# Side-chain replacements in a minibinder against a carrier domain

The target is a carrier domain-containing protein from Eubacteriales: MELKDLIKVIERFIPDYRNSVTDETLLTDLGLSSLDMMILICEIEKIYKIDIDLTMLKNIKTVKDFYAAVIQ

The starting binder has 79 residues: LREKLDALLDRIPENPDNLDENSEMGLEIIDEAAEIIEEIPEEEEIEEEEAFEMIKEIFRALNPYPKVRSKLIRRLRSQ

Computed backbone of the complex, before any changes:
Amino acid sequence: MELKDLIKVIERFIPDYRNSVTDETLLTDLGLSSLDMMILICEIEKIYKIDIDLTMLKNIKTVKDFYAAVIQ
Amino acid sequence: LREKLDALLDRIPENPDNLDENSEMGLEIIDEAAEIIEEIPEEEEIEEEEAFEMIKEIFRALNPYPKVRSKLIRRLRSQ
């Protein structure tokens, strides 16, 4: 499972986002409410069949950081 | 709120062929799930970690029913 696949999942979740999502994109710049973020995480958990803990997310800033912490 | 979550989870069938997103049961499950999820942030006594775990329980129970799951997500994000 590659980082580019995660980026596609994120882009499909926020089709109104005017910029391209990249590995350097800040998660906070996606403009997601707390609920939207939780829903996105649940979608990622389903696709990758993993369990993502909120403690894993506290120090994560970018898409690349998220991928490294929860998928790899 | 926990009681409502437990009752909802008991209503979701284990057989994936029994839940249609357009049926009366499917629509009721979506409505109840959305109401529960929207109430979670309003509860002062629920910590953020517990709130996330409750939301996970709902989405995991709906994993066998992707159309129901998608309709719930659309409902939640349309508000």

The site is mostly helical. Target residues L35, M38, I39, C42 and L54 form a nonpolar surface, accompanied by F13, the acidic D36, E43, E45 and D51, and the basic K46. The binder meets it mainly through helices 3 and 4.

All structures and binding outcomes here come from computation rather than experiment. Each mutant is built on, and compared with, the best design so far, called the template.

## 1. K56I, R69Y

With K56I and R69Y, predicted binding drops sharply. In the template, K56 forms salt bridges with target E45 and D51, R69 forms one with target E43, and both hydrogen-bond to the target backbone. The mutant has no reliable pose, plausibly because neutral side chains cannot replace those charge pairs.

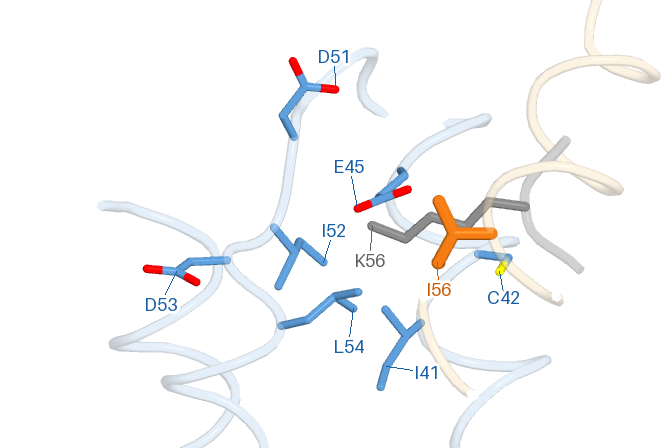
K56I near target E45, D51 and I52, with the old side chain gray, the new one orange and target residues blue. Each close-up shows one of several predicted models, with close polar atoms joined by dashes; the text counts only contacts that most of the models share.

## 2. E48P, F52Y, R77E

The E48P, F52Y, R77E mutant is predicted to bind far less avidly than the template. It cannot be placed with confidence. Proline may disturb helix 3, and E77 puts an acid where arginine pairs with target D36, but neither effect is isolated.

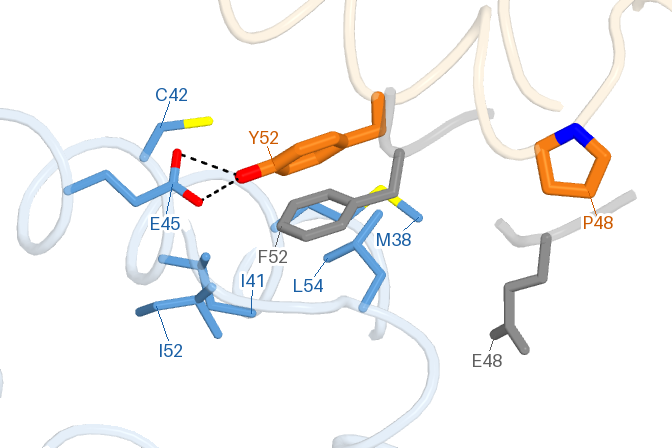
F52Y and E48P near target M38, I41 and L54.

## 3. K56R, F59M

Carrying K56R and F59M, the design is predicted to bind more strongly. R56 keeps the links to target E45 and the I52 backbone, and trades the D51 salt bridge for contact with L54. M59 still touches target C42 but leaves I39, while binder I55 gains target M38. Arginine's longer reach may help, though the replacements share the credit. This mutant becomes the template.

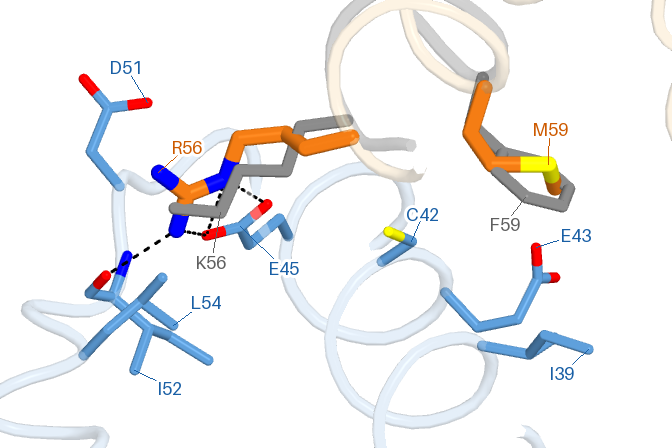
K56R and F59M near target C42, E45, I52 and L54.

## 4. F52I, R60Y

F52I with R60Y greatly worsens predicted affinity. Binder I52 retains target M38 and L54 but loses I41. Y60 offers a hydrogen bond to target E45 in place of salt bridges to E45 and D51, probably a poor exchange beside two acids.

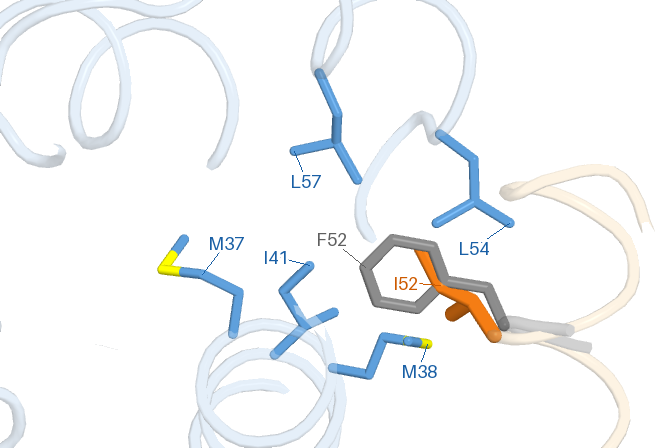
F52I near target M38, I41 and L54.

## 5. F52E, N63S

F52E and N63S yield a binder expected to be much looser than the template. No dependable pose emerges. Glutamate brings a charge to a position facing nonpolar target M38, I41 and L54, and serine may be too short to keep the contact with target K46.

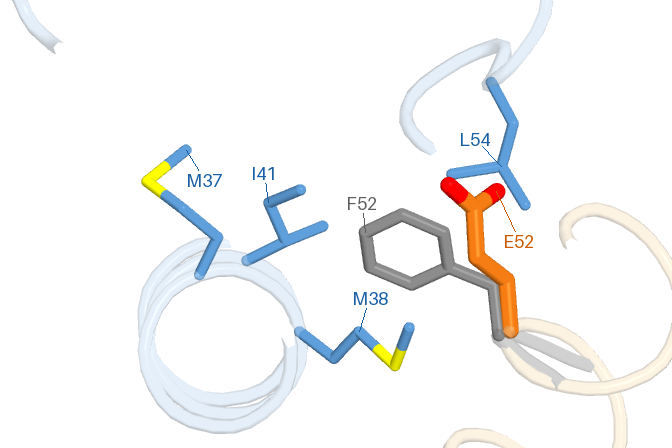
F52E laid onto the template's pose, near target M38, I41 and L54.

## 6. R56E

R56E alone is predicted to make a far poorer binder. E56 still touches target L54 but loses the E45 salt bridge and the hydrogen bond to the I52 backbone. The pose shifts: binder E49 pairs with target K58, while binder R60 and R69 lose their bridges to target D51 and E43. Repulsion from the acidic patch is a reasonable explanation.

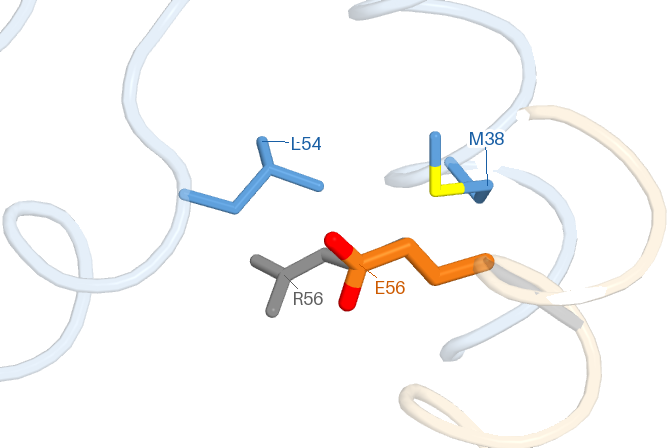
R56E near target M38 and L54, with the template laid onto the new pose.

## 7. E49S, R56K, I73L

With E49S, R56K and I73L, predicted binding goes down. S49 gives up glancing contact with target L54 and T55. K56 regains the bridge to target D51 but loses L54, and L73 keeps target I39 but loses E43. The lost packing may outweigh the recovered charge pair.

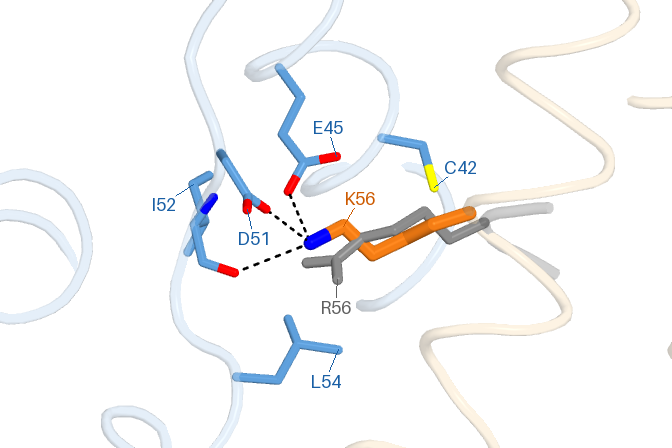
R56K near target E45, D51, I52 and L54.

## 8. E48H, F52M, I73V

The E48H, F52M, I73V mutant is expected to bind less avidly than the template. Position 48 only grazes target M38 either way. M52 no longer reaches target I41, and the shorter V73 loses target E43. Their separate costs are unknown.

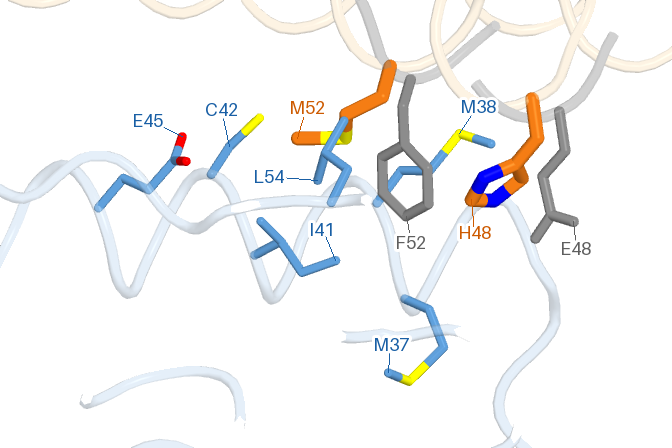
F52M and E48H near target M38, I41 and L54.

## 9. F52D, I55L

Carrying F52D and I55L, the binder is predicted to be much weaker. D52 touches only target M38, while L55 adds target L35. Helix 4 loosens too, with binder I73, L76 and R77 each giving up an interaction. A carboxylate beside nonpolar target residues may be the liability.

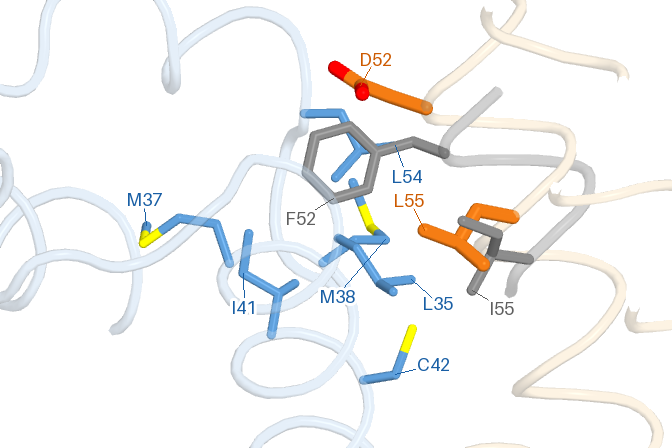
F52D and I55L near target L35, M38, I41 and L54.

## 10. L76W

L76W worsens predicted affinity. Tryptophan keeps leucine's contact with target I39, reaches L35 and hydrogen-bonds to D36, and further contacts appear elsewhere. These gains do not explain the decline, but they show that more contact need not mean a better design.

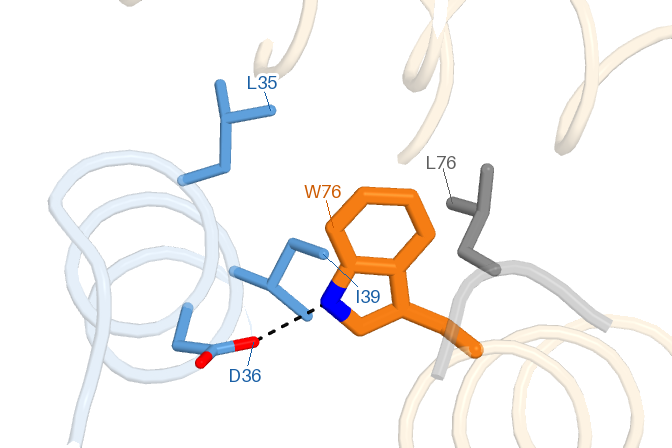
L76W near target L35, D36 and I39.

## 11. R69I, L76A

R69I and L76A give a binder expected to be far looser. Its placement is uncertain. Isoleucine cannot reproduce arginine's salt bridge to target E43 or its hydrogen bond to the C42 backbone, and alanine probably falls short of target I39. Both could weaken the hold of helix 4.

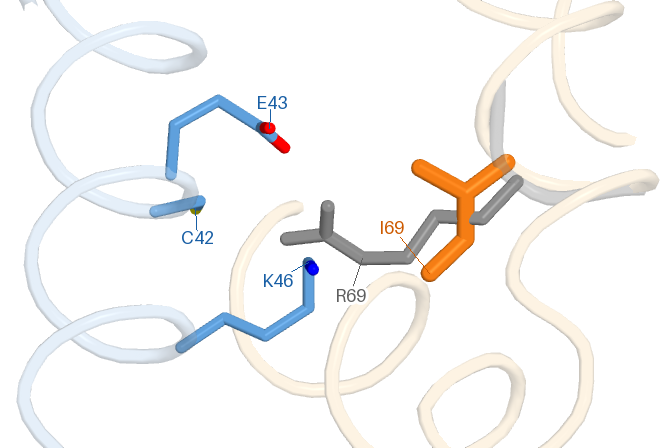
R69I laid onto the template's pose, near target C42, E43 and K46.

## 12. R60G, N63Y

R60G with N63Y is predicted to make a far poorer binder. G60 loses the salt bridges to target E45 and D51. Y63 stays against target K46, which binder R69 no longer touches. New contacts with target L35 and M38 apparently cannot compensate, and glycine may also destabilize helix 3.

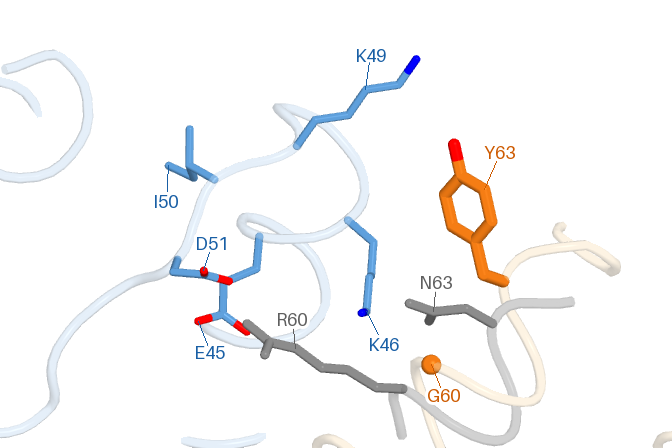
R60G and N63Y near target E45, K46 and D51.

## 13. F52G, N63Q, L76F

With F52G, N63Q and L76F, predicted binding falls steeply. There is no trustworthy pose from which to read the cause. Glycine removes the side chain facing target M38 and favors helices poorly, while the other replacements add bulk near target K46 and I39.

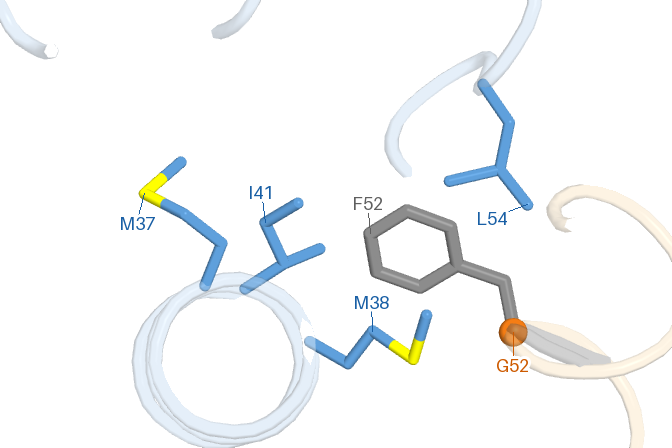
F52G laid onto the template's pose, near target M38, I41 and L54.

## 14. P41V, E44P, E53R

The P41V, E44P, E53R mutant is predicted to bind more avidly than the template. V41, in helix 2, rests against target L35, where proline makes no lasting contact. Loop position 44 and helix 3 position 53 have no consistent target partner before or after, although removing two acids and adding a base may suit this acidic site. No replacement is isolated, and all three enter the template.

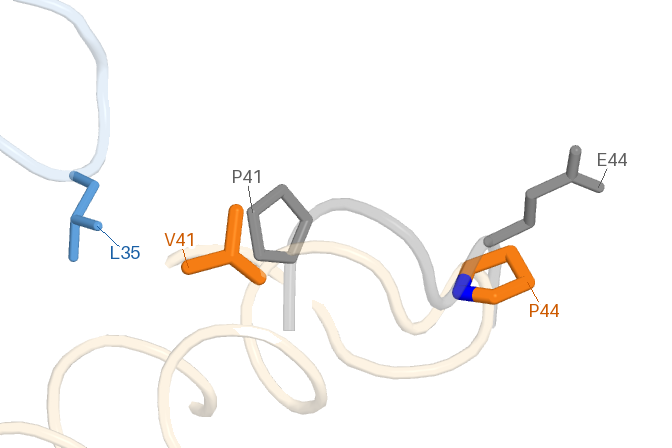
P41V and E44P, shown with target L35.

## 15. R56K, R69Y, R77V

Carrying R56K, R69Y and R77V, the binder is predicted to be weaker. K56 keeps its links to target E45 and I52 and adds D51. Y69 and V77 still touch target K46 and F13, respectively, but the salt bridges to E43 and D36 disappear, as does the hydrogen bond to the F13 backbone. These polar losses on helix 4 plausibly contribute.

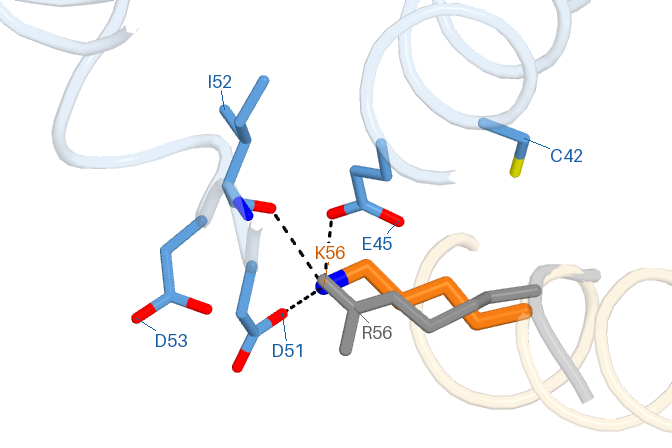
R56K near target E45, D51 and I52.

## 16. F52N

F52N improves predicted affinity. Asparagine keeps only target M38, giving up the ring's contacts with I41, C42 and L54, and binder E48 also loses its packing. In return, binder I55 gains target M38, and binder R56 gains target M38 and C42. A small, neutral side chain may let these neighbors settle closer without the charge that aspartate brings. N52 joins the template.

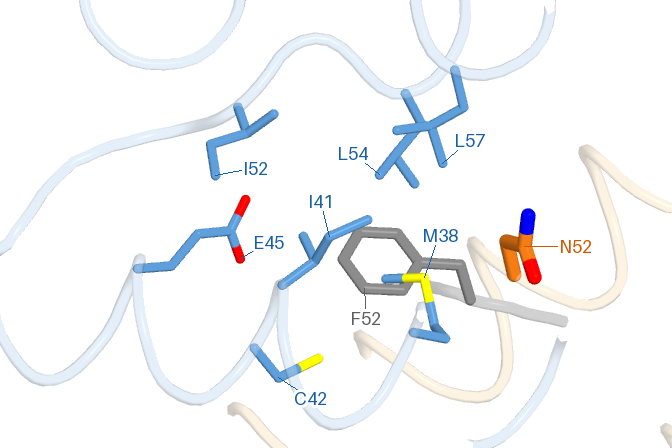
F52N near target M38, I41, C42 and L54.

## 17. I55L, R60Q

I55L and R60Q yield a binder expected to be looser than the template. L55 touches target L35 and M38 just as isoleucine does, though binder R56 loses M38. Q60 merely brushes target E45, so the missing salt bridges to E45 and D51 are a plausible cause.

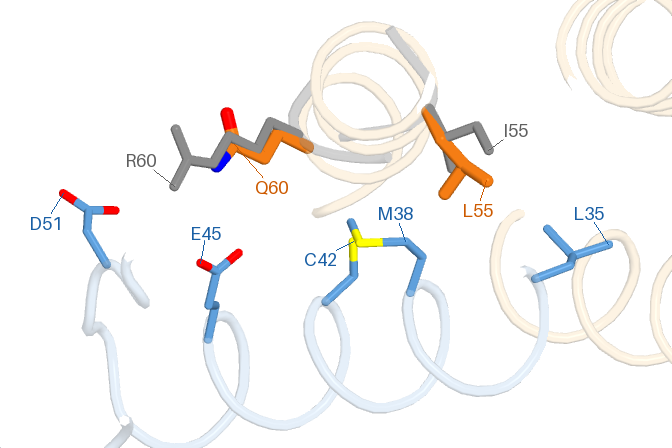
I55L and R60Q near target L35, M38, E45 and D51.

## 18. R56E

R56E on this template is predicted to make a far poorer binder. Here arginine lies against target M38, C42 and L54, bridges E45 and D51, and hydrogen-bonds to the I52 backbone. With glutamate, no convincing pose remains, again consistent with charge repulsion.

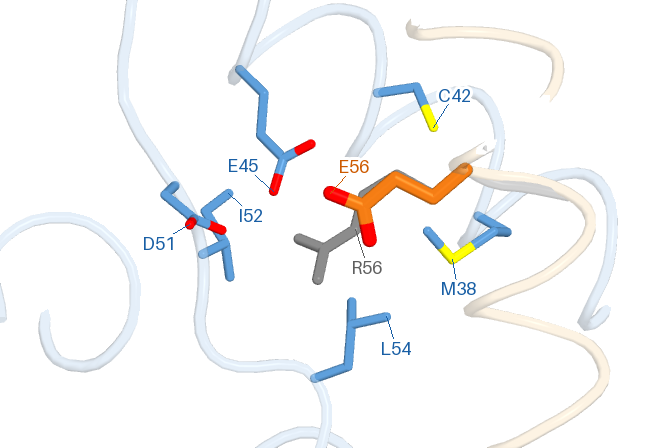
R56E laid onto the template's pose, near target M38, E45, D51 and L54.

## The resulting design

Mutant 16 is the best overall and is predicted to bind far better than the start. It carries P41V, E44P, F52N, E53R, K56R and F59M.

Its sequence is: LREKLDALLDRIPENPDNLDENSEMGLEIIDEAAEIIEEIVEEPEIEEEEANRMIREIMRALNPYPKVRSKLIRRLRSQ

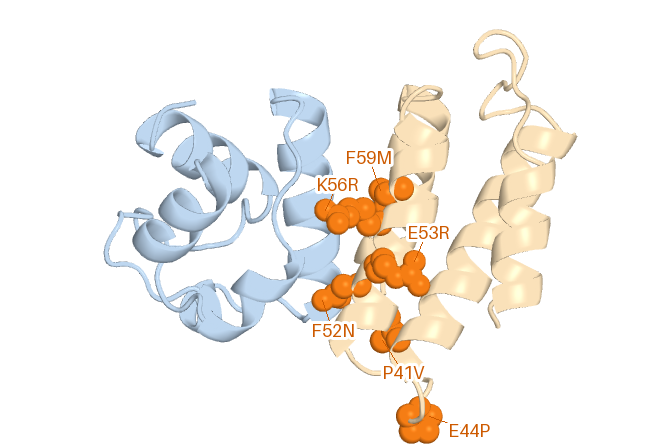
The final complex, with the target pale blue, the binder pale orange and side chains that differ from the start as orange spheres.

## What this target wants

The predictions favor positive side chains facing the target's acids. Binder R56 and R60 engage target E45 and D51, while binder R69 and R77 pair with target E43 and D36. Position 56 has the clearest evidence, since charge reversal alone is very costly on two templates. Every mutant that removes R60, R69 or R77 also fares worse, though always with other replacements present.

Over the nonpolar surface, the favored design uses medium-sized hydrophobic residues: binder I37, V41 and I55 on target L35, I55 also on target M38, M59 on target C42, and I73 and L76 on target I39. At binder position 52, small, neutral asparagine is preferred to phenylalanine.

The predictions argue against glutamate at 56 and tryptophan at 76. With less certainty, because the replacements come in combination, they also disfavor acids at 52, loss of the other interface arginines, and glycine or proline within helix 3.